A phenylalanine sits on a loop of our target, a TfoX/Sxy family protein from Amnibacterium sp., and all three helices of a 77-residue minibinder reach toward its ring. We follow that binder through a series of mutations. Every structure and every effect on binding here comes from calculation rather than experiment.

The target sequence, possibly one domain of the full protein: MANRVPESDAVFRDVVAGYAGSPAIEVKRMFGSDALCVDGKIACFVNGSGRLVAKLPEETSERLTRVGLAEPMALGGRKPMRGWFSVPLTEEVDWFALAGEAVEHVHALEQDKIDRA

The starting binder: MLSKKVKKLIKAFIKVLEKIRRLRRKRKAGEASEDDEEELENAYKQMEILYNAIKQEDGDNDDYQYFFVSLYNDIID

Predicted starting complex, target first:
Amino acid sequence: MANRVPESDAVFRDVVAGYAGSPAIEVKRMFGSDALCVDGKIACFVNGSGRLVAKLPEETSERLTRVGLAEPMALGGRKPMRGWFSVPLTEEVDWFALAGEAVEHVHALEQDKIDRA
Amino acid sequence: MLSKKVKKLIKAFIKVLEKIRRLRRKRKAGEASEDDEEELENAYKQMEILYNAIKQEDGDNDDYQYFFVSLYNDIID
Repeated sequence: MANRVPESDAVFRDVVAGYAGSPAIEVKRMFGSDALCVDGKIACFVNGSGRLVAKLPEETSERLTRVGLAEPMALGGRKPMRGWFSVPLTEEVDWFALAGEAVEHVHALEQDKIDRA
Repeated sequence: MLSKKVKKLIKAFIKVLEKIRRLRRKRKAGEASEDDEEELENAYKQMEILYNAIKQEDGDNDDYQYFFVSLYNDIID
């Protein structure tokens, strides 16, 4: 009766531990998961189905989608949420690397907002 | 579609997000007191409480998680 996938949560816990020493990264418990955050914004987390949900650069998301390793996030028949993808726990995918890409991508997006202000 | 109760909970959730935004902006400006920091921590706890209440009303649904993550990131600036 777990509402979570324990293996996925354990793998993500190790990912979080690998990034927790970085000064720009916050780990916050939000929405049933530990989330990696940068500049106050959520970059990635693990959902209840055991998938990594991350805001990814277009090049990365296109590559993973082409090979069936990423799915765009959609809300109940609505347009997919721009830039958000879910990625399974498989040996073809490195969640540690993807979490890093998500953090860097969100940081870059937030810096772009500041530079335009 | 969404029930009346869930809509009320979402409205409350948005109000908590607006409080978080105000307090984070105050911190960014160097003006947050120790009380403001405690209020900010409590606001994040309130956010999680409201999220869990919505799950209890409408069932555990990954689509709701994604919606609230998106909403959080849209409001927090």

The ring belongs to the target's Phe31, and the binder surrounds it with Phe13, Met47, Tyr51, Phe68, Val69 and Tyr72. The binder's second helix runs past target residues Lys28 through Gly32, while its third lies across Ile42, Phe45 and Asn47 and reaches Met73, Leu75, Met81 and Trp84. Each candidate is made from the best design so far, called the parent, and judged against it.

The first candidate carries D58L, and predicted affinity increases. Position 58 is on the binder's second helix, where neither aspartate nor leucine keeps a steady contact with the target. Elsewhere, the binder's Glu48 begins to pack against the target's Phe31. Leucine generally suits a helix better than aspartate does, so the benefit may come through the binder's own fold, though the contacts cannot establish that. This candidate becomes the parent.

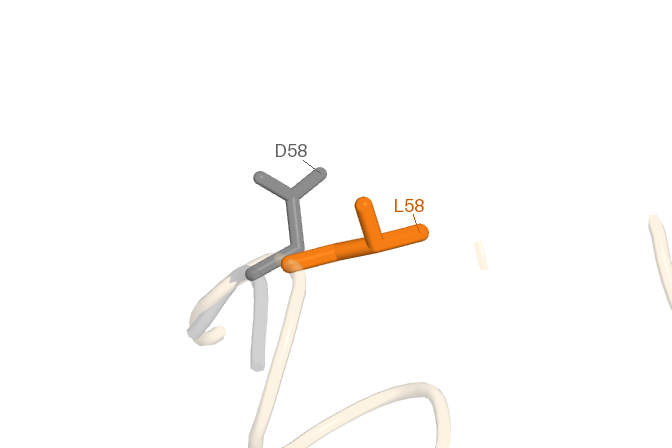
D58L, with no target residue near enough to draw; in the close-ups, the old side chain is gray, the new one orange and target residues blue. The close-ups each come from a single predicted structure, whose polar contacts are dashed; only those that persist from model to model count as bonds in the text.

R24F, on the first helix, leaves predicted affinity about where it was. The binder's Arg24 forms a salt bridge with the target's Glu26, whereas phenylalanine gives that up and rests against the target's Asp39 and Gly40. The new packing may offset the lost charge pair, or neither may matter much. The parent keeps its arginine.

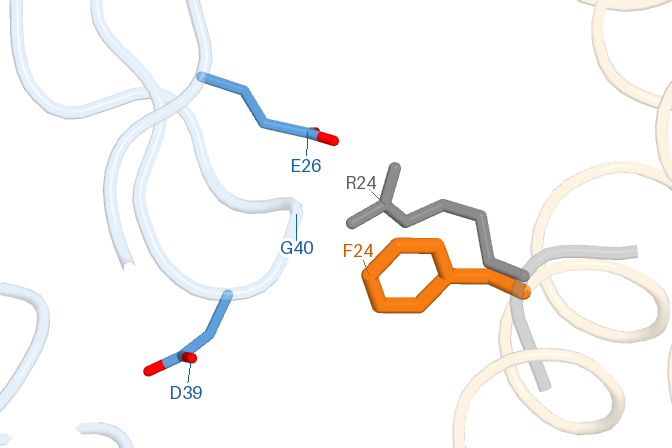
R24F beside the target's Glu26, Asp39 and Gly40.

Next comes V69L, which is disfavored by the calculation. From the third helix, the binder's Val69 packs against the target's Phe31, Ile42, Phe45 and Trp84. Leucine holds on to Ile42 and Phe45 but loses the other rings. Both side chains are hydrophobic, so shape is the likely issue: valine branches close to the backbone, and the longer leucine seems to fit this space less well. Valine stays.

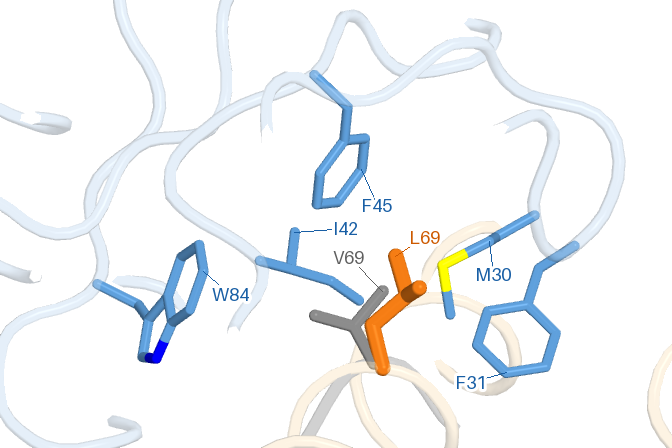
V69L among the target's Met30, Phe31, Ile42, Phe45 and Trp84.

With E48R, the calculation shows no real preference. On the second helix, the binder's Glu48 packs on the target's Met30 and Phe31 and hydrogen-bonds to the backbone of Phe31 and Gly32. Arginine turns to the target's Arg29 instead, packing against it and bonding to its backbone. A backbone offers both donors and acceptors, which may be why opposite charges can each find a partner here. Glutamate is retained.

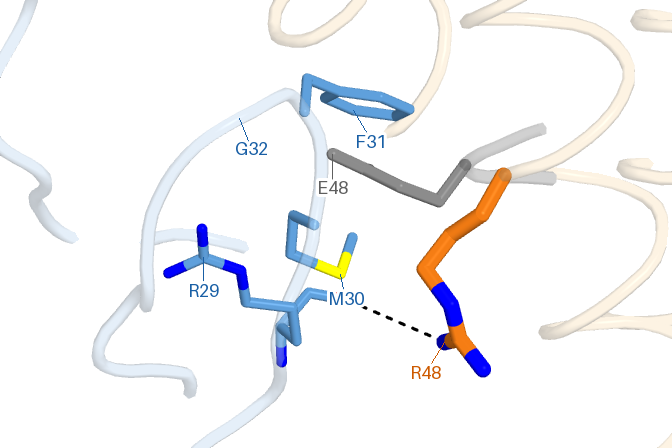
E48R along target residues Arg29, Met30, Phe31 and Gly32.

The double mutation R27F/I76K is predicted to destabilize the complex severely. In the parent, Arg27 on the first helix makes a salt bridge with the target's Glu26, and Ile76, near the end of the third, hydrogen-bonds through its backbone to the target's Lys41. The candidate cannot be placed on the target with any confidence, so there are no new contacts to read. Losing the bridge could hurt, as could bringing a lysine up to Lys41, but the effects cannot be separated. Both mutations are dropped.

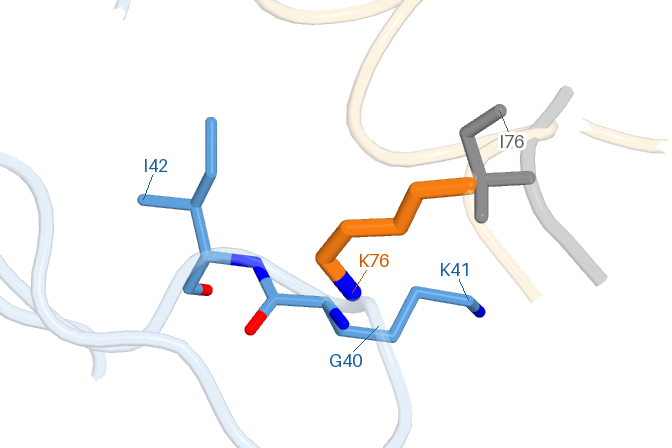
I76K near the target's Gly40, Lys41 and Ile42, with the candidate overlaid on the parent's pose.

Y66F removes a single hydroxyl from the third helix, and predicted affinity increases sharply. In the parent, Tyr66 packs against the target's Met73 and Met81. Phenylalanine keeps those partners and also reaches Val53, Leu75 and Trp84. Burying a hydroxyl is costly without a good hydrogen bond, so the plain ring can probably settle further into this hydrophobic pocket. Nearby, the binder's Val69 loses touch with Trp84, and its Ile76 now packs on the target's Gly40. This is the new parent.

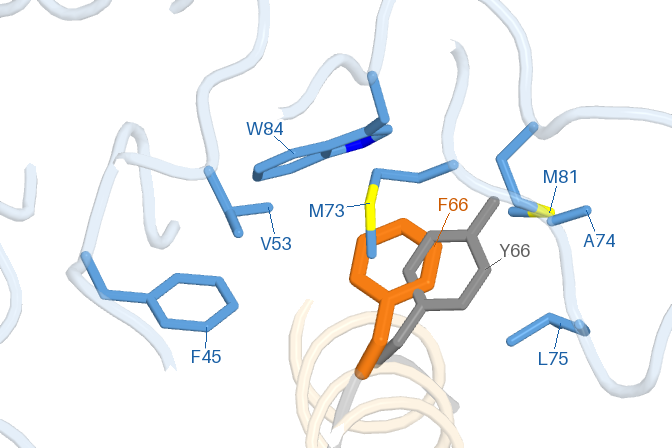
Y66F with the target's Phe45, Val53, Met73, Leu75, Met81 and Trp84.

F66M/I76A is strongly disfavored by the calculation. Methionine at binder position 66 still meets the target's Met73, Met81 and Trp84 and adds Phe45, but it misses Val53 and Leu75. Alanine at 76 loses the packing on the target's Gly40 and has no steady partner. The binder also loses Arg27's salt bridge and Glu48's bond to the target's Gly32, although its Ser70 and Asp77 pick up some packing. A less well filled pocket and a looser helix end are both plausible causes, and neither mutation is kept.

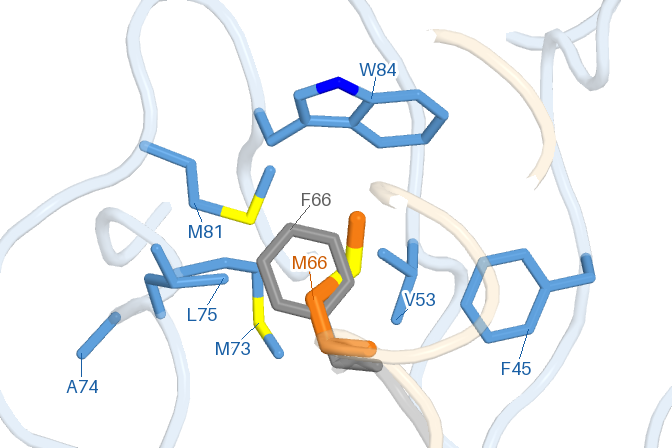
F66M in the pocket lined by the target's Val53, Met73, Leu75, Met81 and Trp84.

Predicted affinity decreases with R24K. Lysine makes the same salt bridge to the target's Glu26 as arginine. Further off, the binder's Tyr72 loses its hydrogen bond to the backbone of the target's Gly40, and its Phe66 gains contact with Phe45. Since phenylalanine at 24 was tolerated with no bridge at all, charge does not account for the result, and the contacts offer no firm explanation. Arg24 remains.

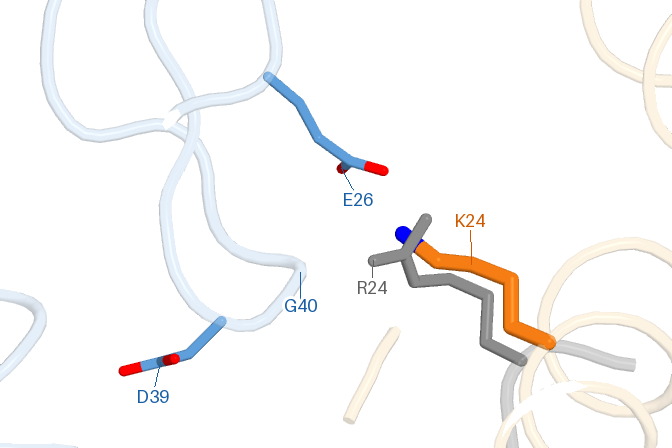
R24K near the target's Glu26, Asp39 and Gly40.

On the second helix, Y44Q is predicted to destabilize the complex. The binder's Tyr44 lies against the target's Lys28, which glutamine only grazes. An aromatic ring makes a broad resting surface for lysine's long carbon chain, and a smaller amide is probably a poor substitute. The binder's Arg27 salt bridge and Glu48's bond to the target's Gly32 also disappear, suggesting that this side of the interface loosens. The tyrosine is kept.

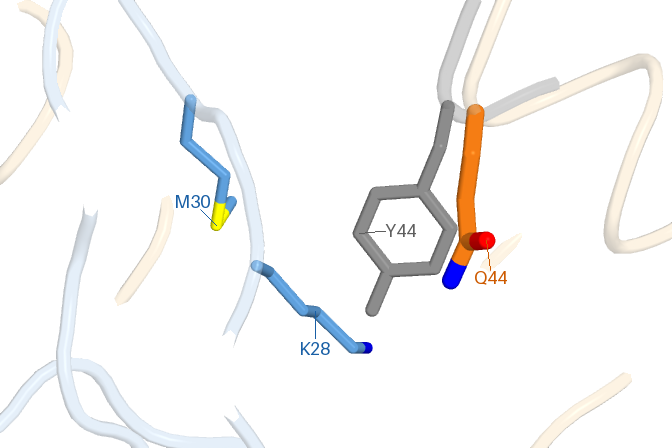
Y44Q next to the target's Lys28 and Met30.

The calculation disfavors Q65E, on the third helix. The binder's Gln65 hydrogen-bonds to the backbone of the target's Phe31 and packs on Phe45 and Asn47. Glutamate preserves that packing and gains a salt bridge to the target's Arg4 and a bond to the Gly48 backbone, but the bond to Phe31 goes, as does the binder's Tyr72 contact with that ring. Glutamine can donate a hydrogen bond and charged glutamate cannot, so the new partners may be poor payment for a weaker hold on the loop. The parent is unchanged.

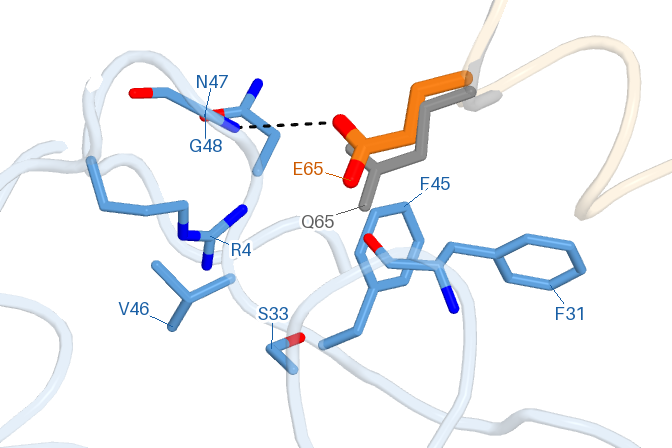
Q65E with the target's Arg4, Phe31, Ser33, Phe45, Asn47 and Gly48.

Back at position 48, E48F lowers predicted affinity. Phenylalanine packs on the target's Arg29, abandoning glutamate's contacts with Met30 and Phe31 and its backbone hydrogen bonds. Arginine made a similar move without penalty, but it bonded to the backbone in its new spot, which phenylalanine's ring cannot do. The position therefore seems to need a hydrogen-bonding side chain, and Glu48 stays.

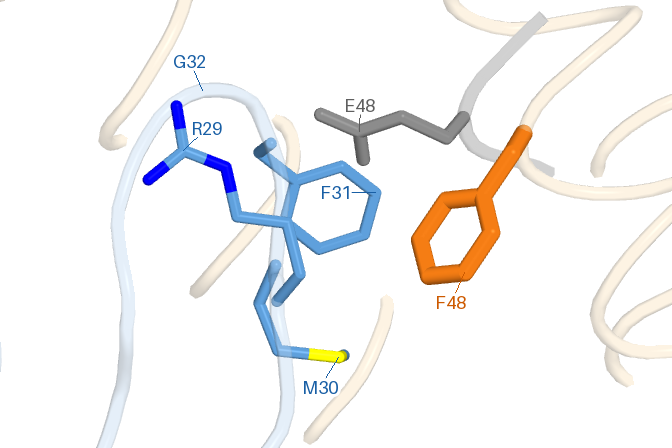
E48F alongside the target's Arg29, Met30, Phe31 and Gly32.

N52E is neither favored nor disfavored. This position on the binder's second helix has no lasting contact with the target as asparagine or as glutamate, so the added charge apparently has little to act on. The mutation is not carried forward.

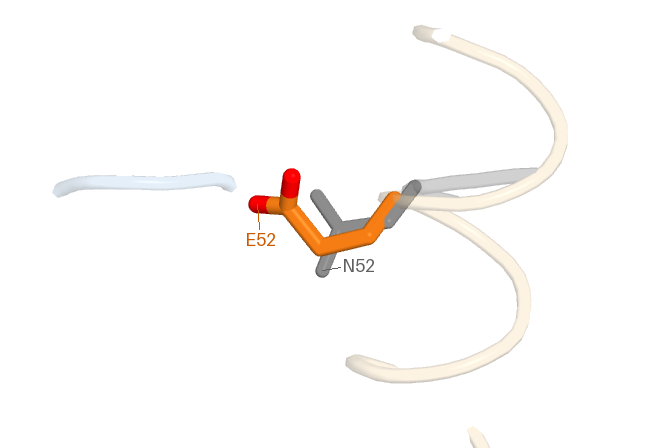
N52E, with no target residue close enough to show.

For F66L, predicted affinity decreases. Leucine in the binder's third helix touches the target's Phe45, Met73, Met81 and Trp84 but, like methionine before it, misses Val53 and Leu75. The binder's Asp63 now packs on Leu75 and its Val69 regains Trp84, without making up the difference. Hydrophobicity alone appears insufficient in a pocket that suits the reach and flat shape of a ring. Phe66 is retained.

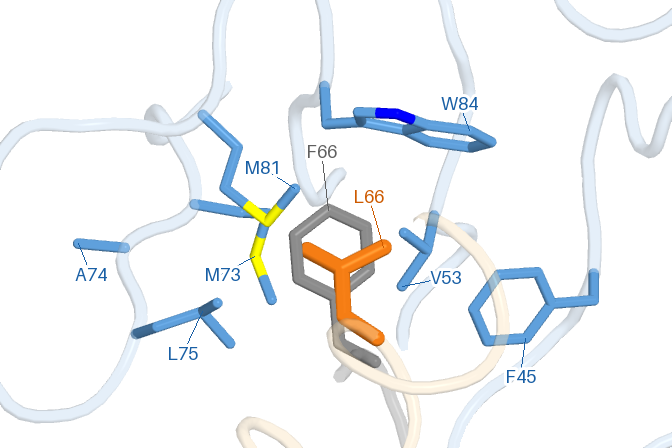
F66L among the target's Phe45, Val53, Met73, Leu75, Met81 and Trp84.

The V16T candidate comes out about level with the parent. Threonine has nearly the shape of valine, and neither makes steady contact with the target from this spot on the binder's first helix. The added hydroxyl seems to be tolerated, but the parent keeps valine.

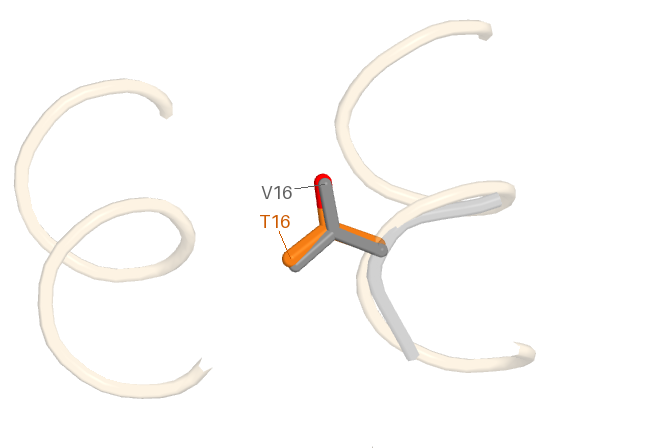
V16T, with no target residue within drawing range.

D63Y has little effect on predicted affinity. From the third helix, the binder's Asp63 just brushes the target's Ala74, and tyrosine extends that faint contact to Leu75 and Gly76. The binder's Phe66 also picks up the target's Phe45. A large ring probably earns little when it only skims a loop, and Asp63 is left in place.

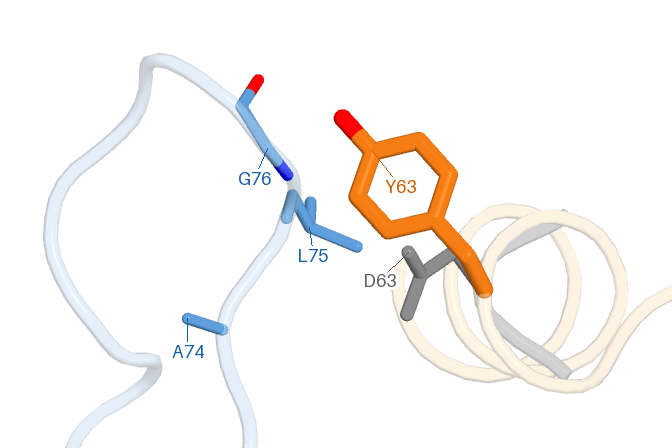
D63Y beside the target's Ala74, Leu75 and Gly76.

F13M/D60P is predicted to stabilize the complex. On the first helix, methionine packs against the target's Phe31 just as phenylalanine did. In the loop before the third helix, proline scarcely reaches the target's Asn3, on which aspartate had packed. Meanwhile the binder's Glu48 gains packing on the target's Arg29, and its Tyr51 on Gly32. Flexible methionine may ease the fit around Phe31, or proline may stiffen the binder's loop, but neither was tried alone. Both are carried forward.

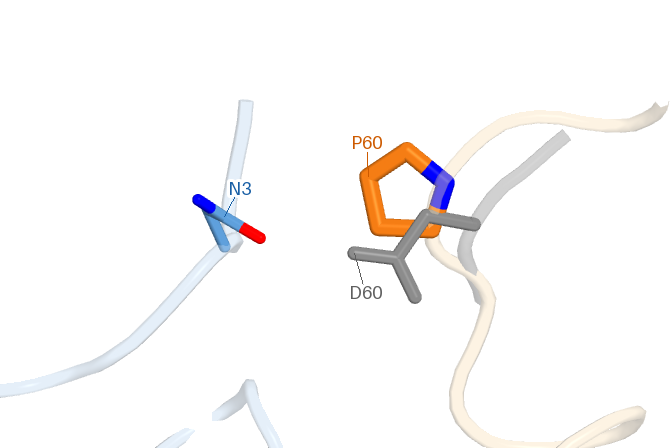
D60P near the target's Asn3.

That candidate is the best overall. It carries F13M/D58L/D60P/Y66F, is modelled on the target with confidence, and is strongly favored over the starting binder by the calculation.

The final binder: MLSKKVKKLIKAMIKVLEKIRRLRRKRKAGEASEDDEEELENAYKQMEILYNAIKQELGPNDDYQFFFVSLYNDIID

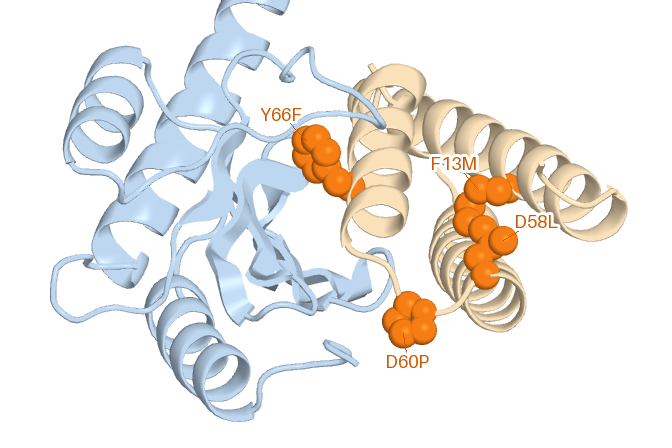
The final complex, with the target in pale blue, the binder in pale orange and side chains that differ from the start as orange spheres.

For this target, the predictions favor a binder that encloses Phe31 and fills the pocket formed by Val53, Met73, Leu75, Met81 and Trp84. Here binder residues Met13, Met47, Tyr51, Phe68 and Tyr72 provide the hydrophobic enclosure. The pocket is best served by phenylalanine at binder position 66, ahead of tyrosine or leucine, while compact valine at 69 suits the target's Ile42 and Phe45.

Around that core, the predictions favor glutamine at binder position 65 and a hydrogen-bonding side chain at 48, both engaging the target's backbone, along with tyrosine at 44 against the target's Lys28. Arg27 and Ile76 are safest kept, though the evidence comes only from double mutations. Away from the core, the calculation favors leucine at 58 and, paired with Met13, proline at 60. It argues against lysine at 24, against a hydroxyl in the pocket, and against trading a hydrogen bond to the target's Phe31 loop for a new salt bridge or for packing alone.